The target is a PqqD family protein from Prevotellaceae.

Target sequence: MKFNPSFQLRTVCGEHVLLATGAELVDFNRLVTLNDTAFDIYQEFANKDFQIADVESFLLQHYDGATTTLVAADVARLIQEMKQEGVVIS

Starting antibody Fv, numbered sequentially along each chain: VH: EVQLVQSGAEVKKPGSSVKVSCKASGGSFRESPFSWVRQAPGQGLEWMGVIVLILDTTNYAQKFQGRVTITADESTSTAYMELSSLRSEDTAVYYCARGVKGPSRFDSWGQGTLVTVSS VL: NFMLTQPHSVSESPGKTVTISCTRSSGNSLNLNIQWYQQRPGSAPTTVIYENDKRASGVPDRFSGSIDSSSNSASLTISGLKTEDEADYYCQSAGDFKLIFVFGGGTKLTVL

Predicted complex (target, then binder):
Amino acid sequence: MKFNPSFQLRTVCGEHVLLATGAELVDFNRLVTLNDTAFDIYQEFANKDFQIADVESFLLQHYDGATTTLVAADVARLIQEMKQEGVVIS
Amino acid sequence: EVQLVQSGAEVKKPGSSVKVSCKASGGSFRESPFSWVRQAPGQGLEWMGVIVLILDTTNYAQKFQGRVTITADESTSTAYMELSSLRSEDTAVYYCARGVKGPSRFDSWGQGTLVTVSS
Amino acid sequence: NFMLTQPHSVSESPGKTVTISCTRSSGNSLNLNIQWYQQRPGSAPTTVIYENDKRASGVPDRFSGSIDSSSNSASLTISGLKTEDEADYYCQSAGDFKLIFVFGGGTKLTVL
């Protein structure tokens, strides 16, 4: 899977935002906010193909208190929401 | 120093609309999120929606989608909330709240505007 | 969407310590970002804690915030309780992917 290149990152008042460019995203929101975890994932994987396991490994390395159980649940939910918003594509 | 001053109390009939204003002073008006939050008598705080001018973005709580309109006038540094098809259940104090620093928080609150909907 | 659940009321004596909980029903437990607001009767809310554990300007040191990622929850702790602390307290968080803001149901603190 990969991040949809039709979105451009902006940061406004500490908020991380992805904005859709052009008219390409008919069925998706033009604007998506990223929480800090989603932003960290975006910065690591924005220009790469990746799998869920790659995201899980990244979070385990970068977050204190991260456990395999917490990370697996959070990543599954986060990736599903990103796909629903059109931010992540296959 | 950031201050938010709201328009005065209103009495409305069911089926009408109300438009509440919130004039901001201090800080950057374009970059700050402006939210509207209401509180019915004896009840908790309920978020209604937000506007952020620099992002050209408004978003509403699903409960109010289709009845609420949030706008802003940068030249007067004033945010507005309009609620249509008023019912008695819409009787509440309506607050504007401004975020200034960091994600998703309200740093300043207006004094509140009482809207009474009575038949 | 998600919900934030708070106890309806808590009470404690002056000089003691009270803790008010706030539990998020679902979402990203690694990215909890909880704000706390105080509302005295007849007044607008004021910020007490932001970003989980940071005190707003002018808030006394006896107010503290914490989170527990394993239970997807936050706590507001008030030590050395004073009668002036009697108020309603609301937790608040934002949505993960949209500009959506959610308040807890509120907790009435009584200082006896």
């Amino acid at each position: 899977m990969k991040f949809n290149p039709s979105f451009q990152l902006r940061t406004v008042c500490g908020e991380h935002v992805l904005l859709a460019t052009g008219a390409e995203l008919v069925d998706f929101n033009r604007l998506v906010t990223l929480n800090d975890t989603a932003f960290d994932i975006y910065q690591e994987f924005a220009n790469k193909d990746f799998q869920i396991a790659d995201v899980e490994s990244f979070l385990l390395q970068h977050y204190d208190g991260a456990t395999t159980t917490l990370v697996a649940a959070d990543v599954a939910r986060l990736i599903q929401e990103m796909k629903q918003e059109g931010v992540v594509i296959s | 120093e950031v201050q938010l001053v709201q328009s005065g109390a209103e009495v409305k009939k069911p089926g009408s609309s109300v438009k509440v204003s919130c004039k901001a002073s201090g800080g950057s008006f374009r970059e700050s999120p402006f939210s509207w939050v209401r509180q019915a008598p004896g009840q908790g705080l309920e978020w209604m929606g937000v506007i952020v001018l620099i992002l050209d973005t408004t978003n509403y709580a699903q409960k109010f989608q289709g009845r609420v309109t949030i706008t802003a006038d940068e030249s007067t540094s004033t945010a507005y909330m309009e609620l249509s098809s008023l019912r008695s259940e819409d009787t509440a104090v309506y607050y504007c709240a401004r975020g200034v620093k960091g994600p998703s928080r309200f740093d300043s609150w207006g004094q509140g505007t009482l809207v009474t909907v009575s038949s | 969407n998600f919900m934030l659940t708070q106890p309806h009321s808590v009470s404690e004596s002056p000089g003691k310590t009270v803790t008010i909980s706030c539990t998020r029903s679902s979402g990203n437990s690694l990215n909890l970002n909880i704000q706390w607001y105080q509302q005295r009767p007849g007044s607008a809310p004021t910020t007490v804690i932001y970003e989980n554990d940071k005190r707003a300007s002018g808030v006394p040191d006896r107010f503290s915030g914490s989170i527990d990622s394993s239970s997807n929850s936050a706590s507001l702790t008030i030590s050395g309780l004073k009668t002036e602390d009697e108020a309603d307290y609301y937790c608040q968080s934002a949505g993960d992917f949209k500009l959506i803001f959610v308040f807890g149901g509120g907790t009435k603190l009584t200082v006896l």

All structures and binding effects described here are computed predictions, not experimental measurements.

## Round 1: light Gly27Ser

After light Gly27Ser in CDR-L1, the antibody likely binds as before. Glycine only grazes target Asp74 and Arg77, and serine does no more than brush Arg77. Nearby, light Leu30 gains a contact with target Tyr63, to no evident benefit. The starting design remains the template, the best design so far and the one that receives each new change.

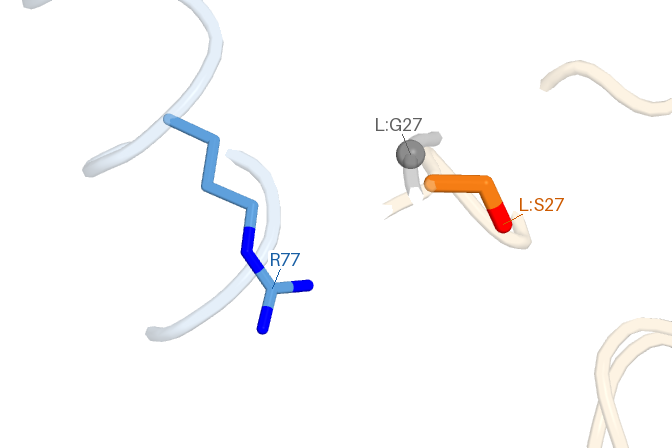
Light Gly27Ser beside target Arg77, with the old side chain in gray, the new one in orange and target residues in blue. The close-ups each come from a single predicted structure, whose polar contacts are dashed; the text follows the consensus of the predictions, so the two can differ.

## Round 2: light Asn31Ser

Swap in light Asn31Ser, also in CDR-L1, and the antibody ends up a stronger predicted binder. Asparagine rests against target Asn35 and Asp36. Serine keeps the Asn35 contact and adds hydrogen bonds to the backbone and side chain of target Thr37. Its short side chain probably places a hydroxyl at a suitable distance from these polar groups. The change enters the template.

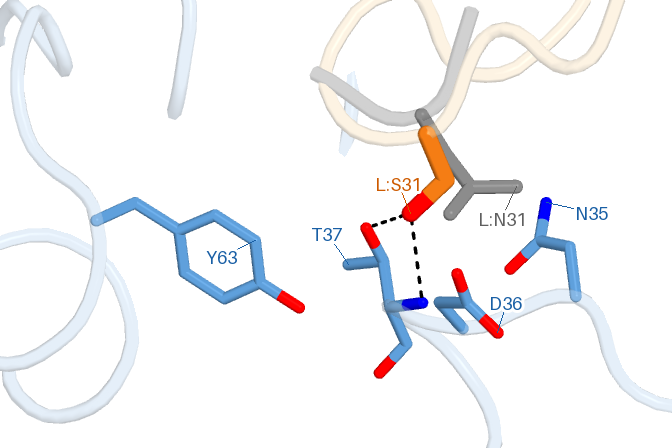
Light Asn31Ser with target Asn35, Asp36, Thr37 and Tyr63.

## Round 3: light Asn28Ser

By the model's reckoning, the light Asn28Ser variant is as good a binder as the template. This CDR-L1 asparagine skims target Asn35, Thr37, Asp74, Arg77 and Leu78, while serine skims only Asp74 and Arg77. Such faint contacts apparently cost little to give up. The template keeps asparagine.

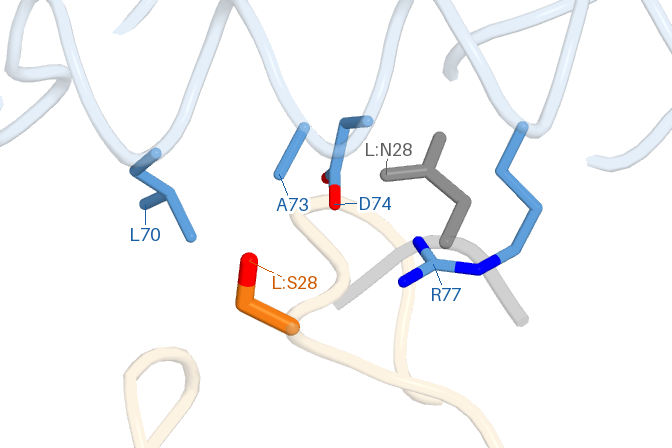
Light Asn28Ser near target Leu70, Ala73, Asp74 and Arg77, with the old binder overlaid on the new pose.

## Round 4: light Ser29Gly

With light Ser29Gly in CDR-L1, binding likely stays about the same. Serine hydrogen-bonds to target Asp74 through its backbone and side chain, whereas glycine hardly reaches it. Light Ser31 also loses its bond to the backbone of target Thr37. The contacts do not explain why these losses are tolerated. Serine stays.

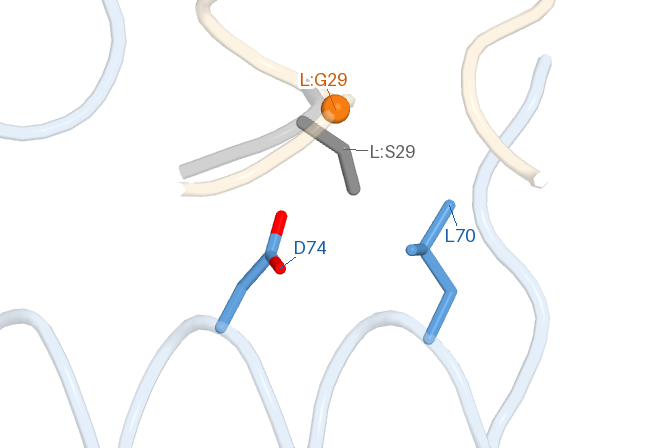
Light Ser29Gly with target Leu70 and Asp74.

## Round 5: light Lys98Arg

Put light Lys98Arg into CDR-L3 and the antibody is predicted to bind much like the template. Both residues form a salt bridge with target Glu85 and bond through their backbone to target Thr33. Arginine adds a hydrogen bond to the backbone of target Leu31, but otherwise seems to do the same job with the same charge. Lysine is retained.

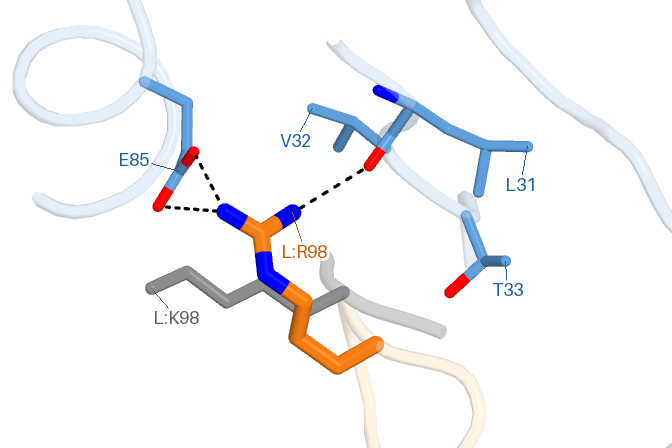
Light Lys98Arg with target Leu31, Val32, Thr33 and Glu85.

## Round 6: light Phe97Ile

The model rates the light Phe97Ile variant a stronger binder than the template. Phenylalanine reaches from CDR-L3 into a largely hydrophobic patch between strand and helices, formed by target Val32, Leu34, Ala38, Leu78, Glu81 and Met82. Isoleucine gives up Leu34 and Ala38 but holds the rest. It keeps the backbone pairing with target Thr33 and adds a further backbone hydrogen bond to that residue, while light Asp96 settles against target Leu78.

The smaller, branched side chain may let the loop seat more comfortably, so fit could matter more here than bulk. The change is carried forward.

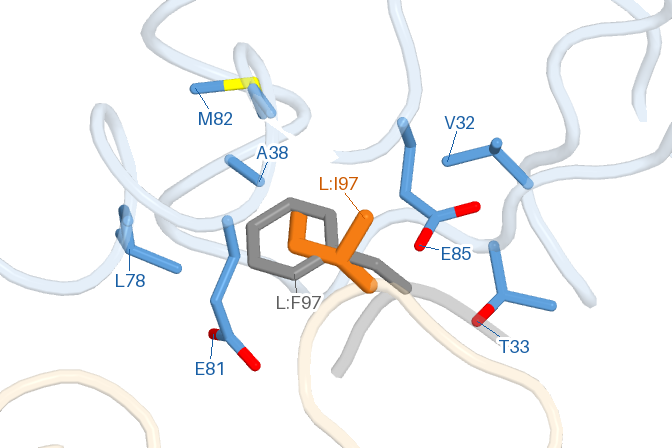
Light Phe97Ile among target Val32, Thr33, Ala38, Leu78, Glu81, Met82 and Glu85.

## Round 7: heavy Pro103Leu

After heavy Pro103Leu in CDR-H3, the antibody likely binds as before. Proline only grazes target Glu15. Leucine lies against target Cys13 and Glu15, and its backbone hydrogen-bonds to Glu15. Light Ile97 also gains target Glu85, but light Asp96 loses its hydrogen bonds with target Asn35 and its contact with Leu78. Gains and losses may cancel. The template is unchanged.

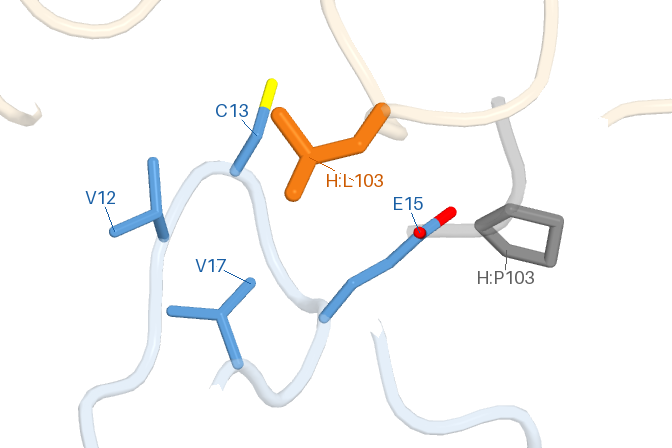
Heavy Pro103Leu near target Val12, Cys13, Glu15 and Val17, with the old binder overlaid on the new pose.

## Round 8: light Gly27Ser

Swap light Gly27Ser into the current template and the antibody ends up a far stronger predicted binder. Where glycine brushes the target helix, serine now hydrogen-bonds to its Arg77 through both backbone and side chain. This seems to outweigh the loss of light Ser29's backbone bond to target Asp74 and light Lys98's salt bridge with target Glu85.

The same change is neutral in round 1. Since then the template has acquired light Asn31Ser and Phe97Ile, and either or both may position CDR-L1 so that serine can engage. A substitution's value depends on its background. Light Ser27 joins the template.

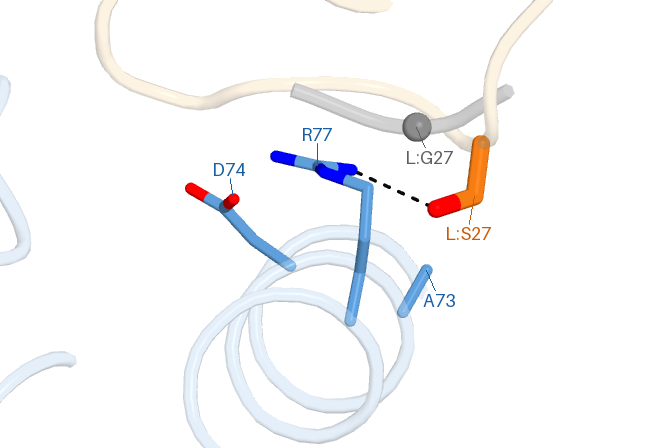
Light Gly27Ser with target Ala73, Asp74 and Arg77.

## Round 9: heavy Gly102Ser

By the model's reckoning, the heavy Gly102Ser variant binds about as well as the template. The CDR-H3 glycine makes only a glancing contact with target Cys13, whereas serine hydrogen-bonds to target Glu15. Light Ser31 meanwhile loses contact with target Asp36. The new bond may bring little because it replaces bonds to water. Glycine stays.

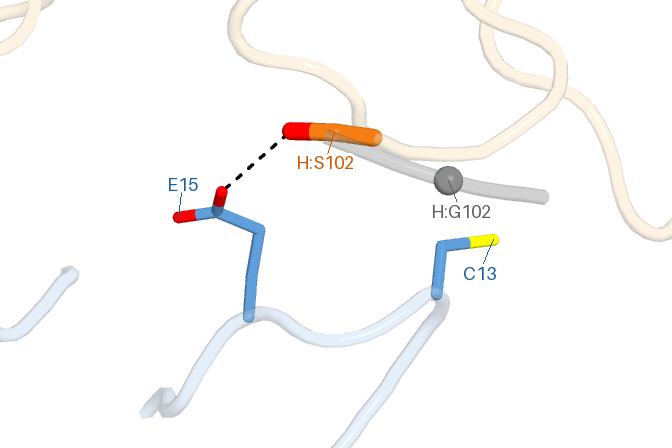
Heavy Gly102Ser near target Cys13 and Glu15, with the old binder overlaid on the new pose.

## Round 10: heavy Ser104Arg

After heavy Ser104Arg, also in CDR-H3, affinity is likely about the same. Serine has no consistent partner in this template. Arginine lies along target Glu15, forms a salt bridge with it and hydrogen-bonds to target Thr33. Elsewhere, heavy Leu55 trades target Leu31 for Val17 and Leu19, light Ser31 loses target Asp36, and light Ile97 loses target Val32. These shifts may offset the new charge pair. The change is dropped.

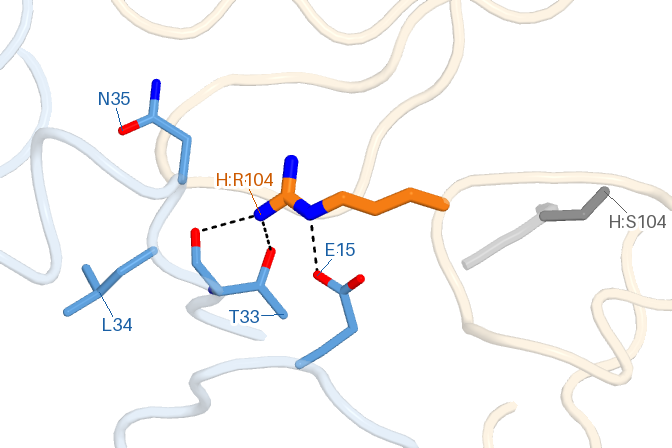
Heavy Ser104Arg near target Glu15, Thr33, Leu34 and Asn35, with the old binder overlaid on the new pose.

## Round 11: heavy Pro103Leu

Introduce heavy Pro103Leu with light Ser27 now in place and the antibody ends up a weaker predicted binder. Leucine again reaches further than proline, meeting target Val12, Cys13 and Glu15 and bonding to Glu15 through its backbone. However, light Ser31 no longer rests on target Asp36, nor light Asp96 on target Asn35.

In both backgrounds, leucine's local gains come with losses around light Asp96, which suggests that it disturbs the light chain's seating. The contacts leave unclear why the balance is worse here. Proline stays.

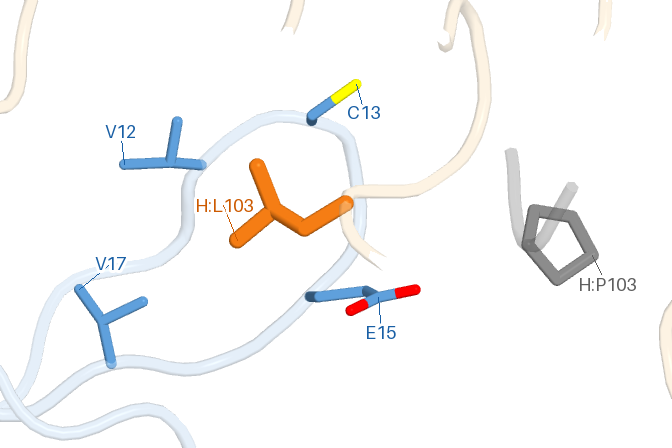
Heavy Pro103Leu beside target Val12, Cys13, Glu15 and Val17, with the old binder superimposed on the new pose.

## Round 12: light Asp96Leu

The model makes the light Asp96Leu variant a far weaker binder than the template. This CDR-L3 aspartate hydrogen-bonds to target Asn35 through backbone and side chain, rests against Asn35 and Leu78, and forms a salt bridge with target Arg77. Leucine would remove a possible repulsion from nearby target Glu81, but its side chain offers neither charge nor hydrogen bonds. The variant cannot be placed reliably on the target, so blaming the lost polar contacts is an inference. Aspartate is kept.

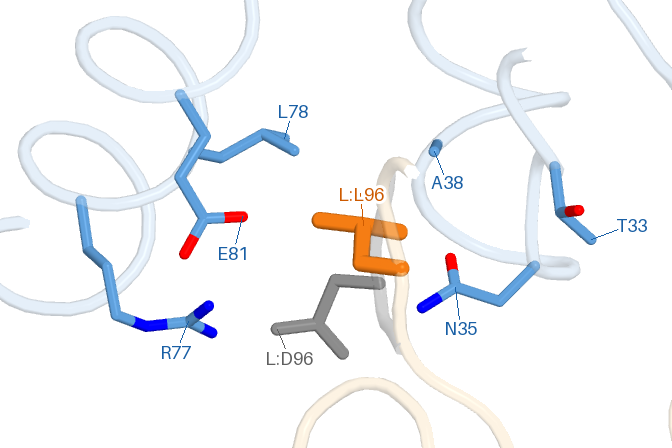
Light Asp96Leu with target Thr33, Asn35, Ala38, Arg77, Leu78 and Glu81.

## Round 13: light Asp96Ile

After light Asp96Ile, the antibody likely binds far more loosely. Again no dependable bound arrangement emerges. Two differently shaped hydrophobic residues fare alike, which points to the missing carboxylate and its links to target Asn35 and Arg77 as the probable cause. The template retains aspartate.

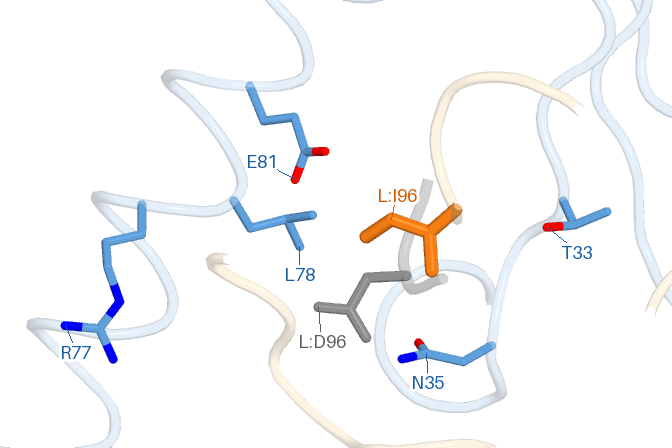
Light Asp96Ile with target Thr33, Asn35, Arg77, Leu78 and Glu81.

## Round 14: light Lys98Asn

Swap in light Lys98Asn and the predicted binding weakens. Lysine, though no longer salt-bridged, still lies against target Glu85. Asparagine only skims that residue and target Leu31 and Thr33. Heavy Leu55 gains target Leu19, but light Ser31, Asp96 and Ile97 lose packing with target Asp36, Asn35 and Val32, respectively. Since arginine is tolerated in round 5, length, positive charge or both probably matter here. Lysine stays.

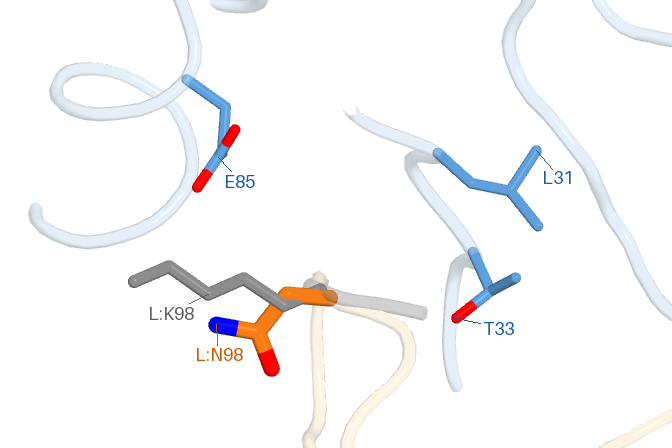
Light Lys98Asn with target Leu31, Thr33 and Glu85.

## Round 15: light Asn28Arg

By the model's reckoning, the light Asn28Arg variant is a far weaker binder than the template. Asparagine now rests on target Leu70 and bonds through its backbone to target Arg77, and arginine does the same. Light Leu30 gains target Leu59, while light Ser27 loses its backbone bond to target Arg77.

A bulky positive side chain near Arg77 may unsettle the loop where the small, neutral serine of round 3 does not, though the contacts alone hardly explain so large a drop. The change is dropped.

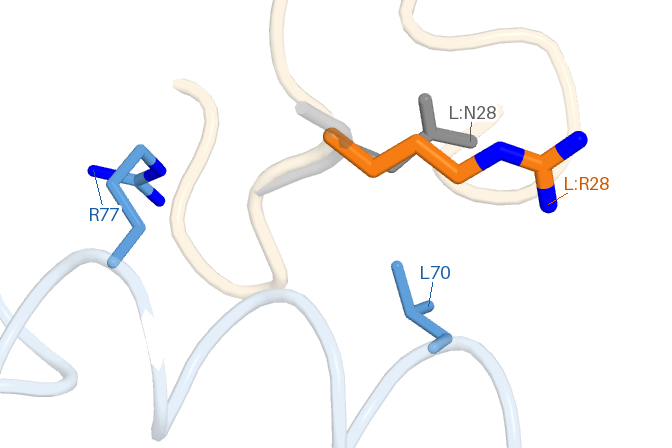
Light Asn28Arg with target Leu70 and Arg77.

## Round 16: heavy Val100Tyr

After heavy Val100Tyr in CDR-H3, the antibody likely binds as before. Valine just brushes target Cys13, and tyrosine finds no lasting partner. The position seems too peripheral for a larger side chain to matter. The template keeps valine.

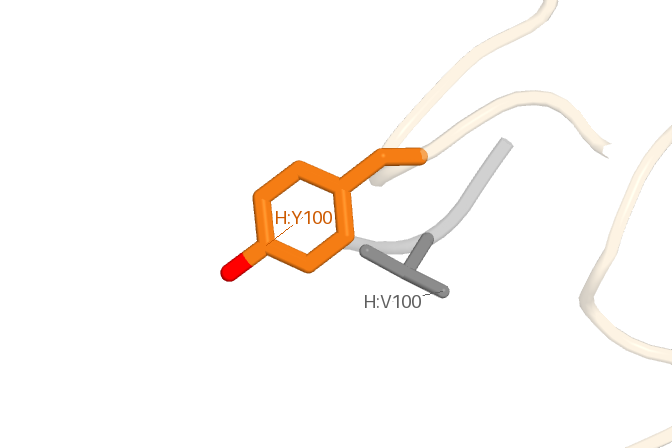
Heavy Val100Tyr, with no target residue close enough to be drawn.

## Round 17: heavy Leu55Phe

Put heavy Leu55Phe into CDR-H2 and the antibody ends up a stronger predicted binder. Leucine sits on Val12 and Leu31 in the target's strands. Phenylalanine keeps both, extends to target Arg10 and Leu19, and hydrogen-bonds through its backbone to target Asn29. Heavy Pro33 and Pro103 close onto target Val12, and heavy Val52 gains target Leu31 as light Leu99 loses it. The broad ring probably covers this largely hydrophobic surface more fully. The change enters the template.

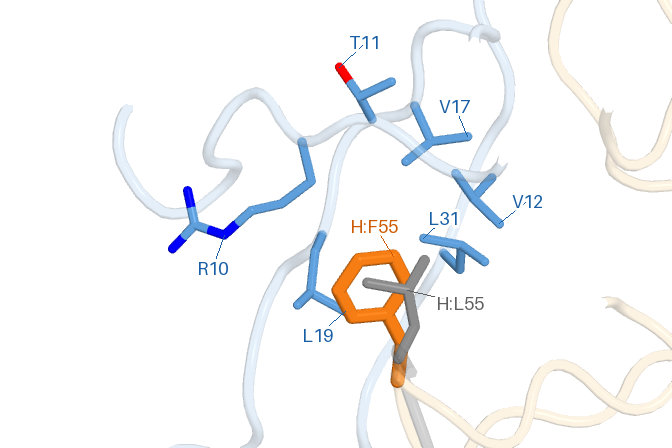
Heavy Leu55Phe with target Arg10, Thr11, Val12, Val17, Leu19 and Leu31.

## The best design and what the target favors

The best design combines light Gly27Ser, Asn31Ser and Phe97Ile with heavy Leu55Phe. It is predicted to bind far more strongly than the start, with a confidently modelled interface.

Final sequence: VH: EVQLVQSGAEVKKPGSSVKVSCKASGGSFRESPFSWVRQAPGQGLEWMGVIVLIFDTTNYAQKFQGRVTITADESTSTAYMELSSLRSEDTAVYYCARGVKGPSRFDSWGQGTLVTVSS VL: NFMLTQPHSVSESPGKTVTISCTRSSSNSLSLNIQWYQQRPGSAPTTVIYENDKRASGVPDRFSGSIDSSSNSASLTISGLKTEDEADYYCQSAGDIKLIFVFGGGTKLTVL

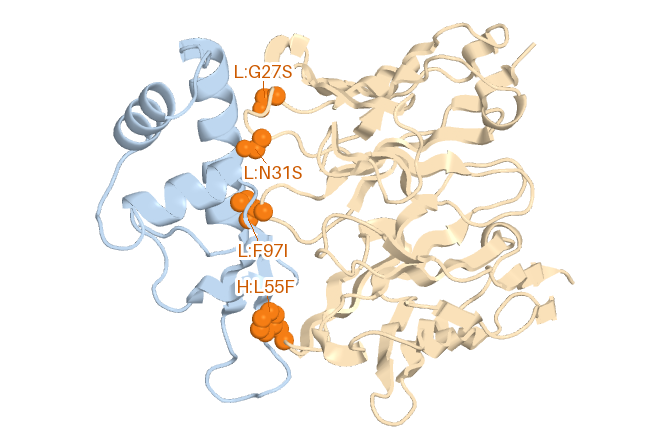
The whole final complex, with the target in pale blue, the binder in pale orange and side chains that differ from the start as orange spheres.

The predictions favor a CDR-L3 that pairs its backbone with target Thr33 and Asn35. They prefer aspartate at light 96 for target Asn35 and Arg77, a compact hydrophobic isoleucine at light 97 for the patch around target Val32, Leu78 and Met82, and a long, positive residue at light 98 beside target Glu85. In CDR-L1 they favor small hydroxyl side chains, with light Ser27 bonding to target Arg77 and light Ser31 to target Thr37. At heavy 55 they prefer an aromatic ring over target Val12, Leu19 and Leu31.

They disfavor hydrophobic replacements at light 96, arginine at light 28, a short neutral residue at light 98 and, once light Ser27 is present, leucine at heavy 103. None of the CDR-H3 changes that add contacts with target Glu15 improves predicted binding, so a new contact there is best weighed against what the light chain gives up.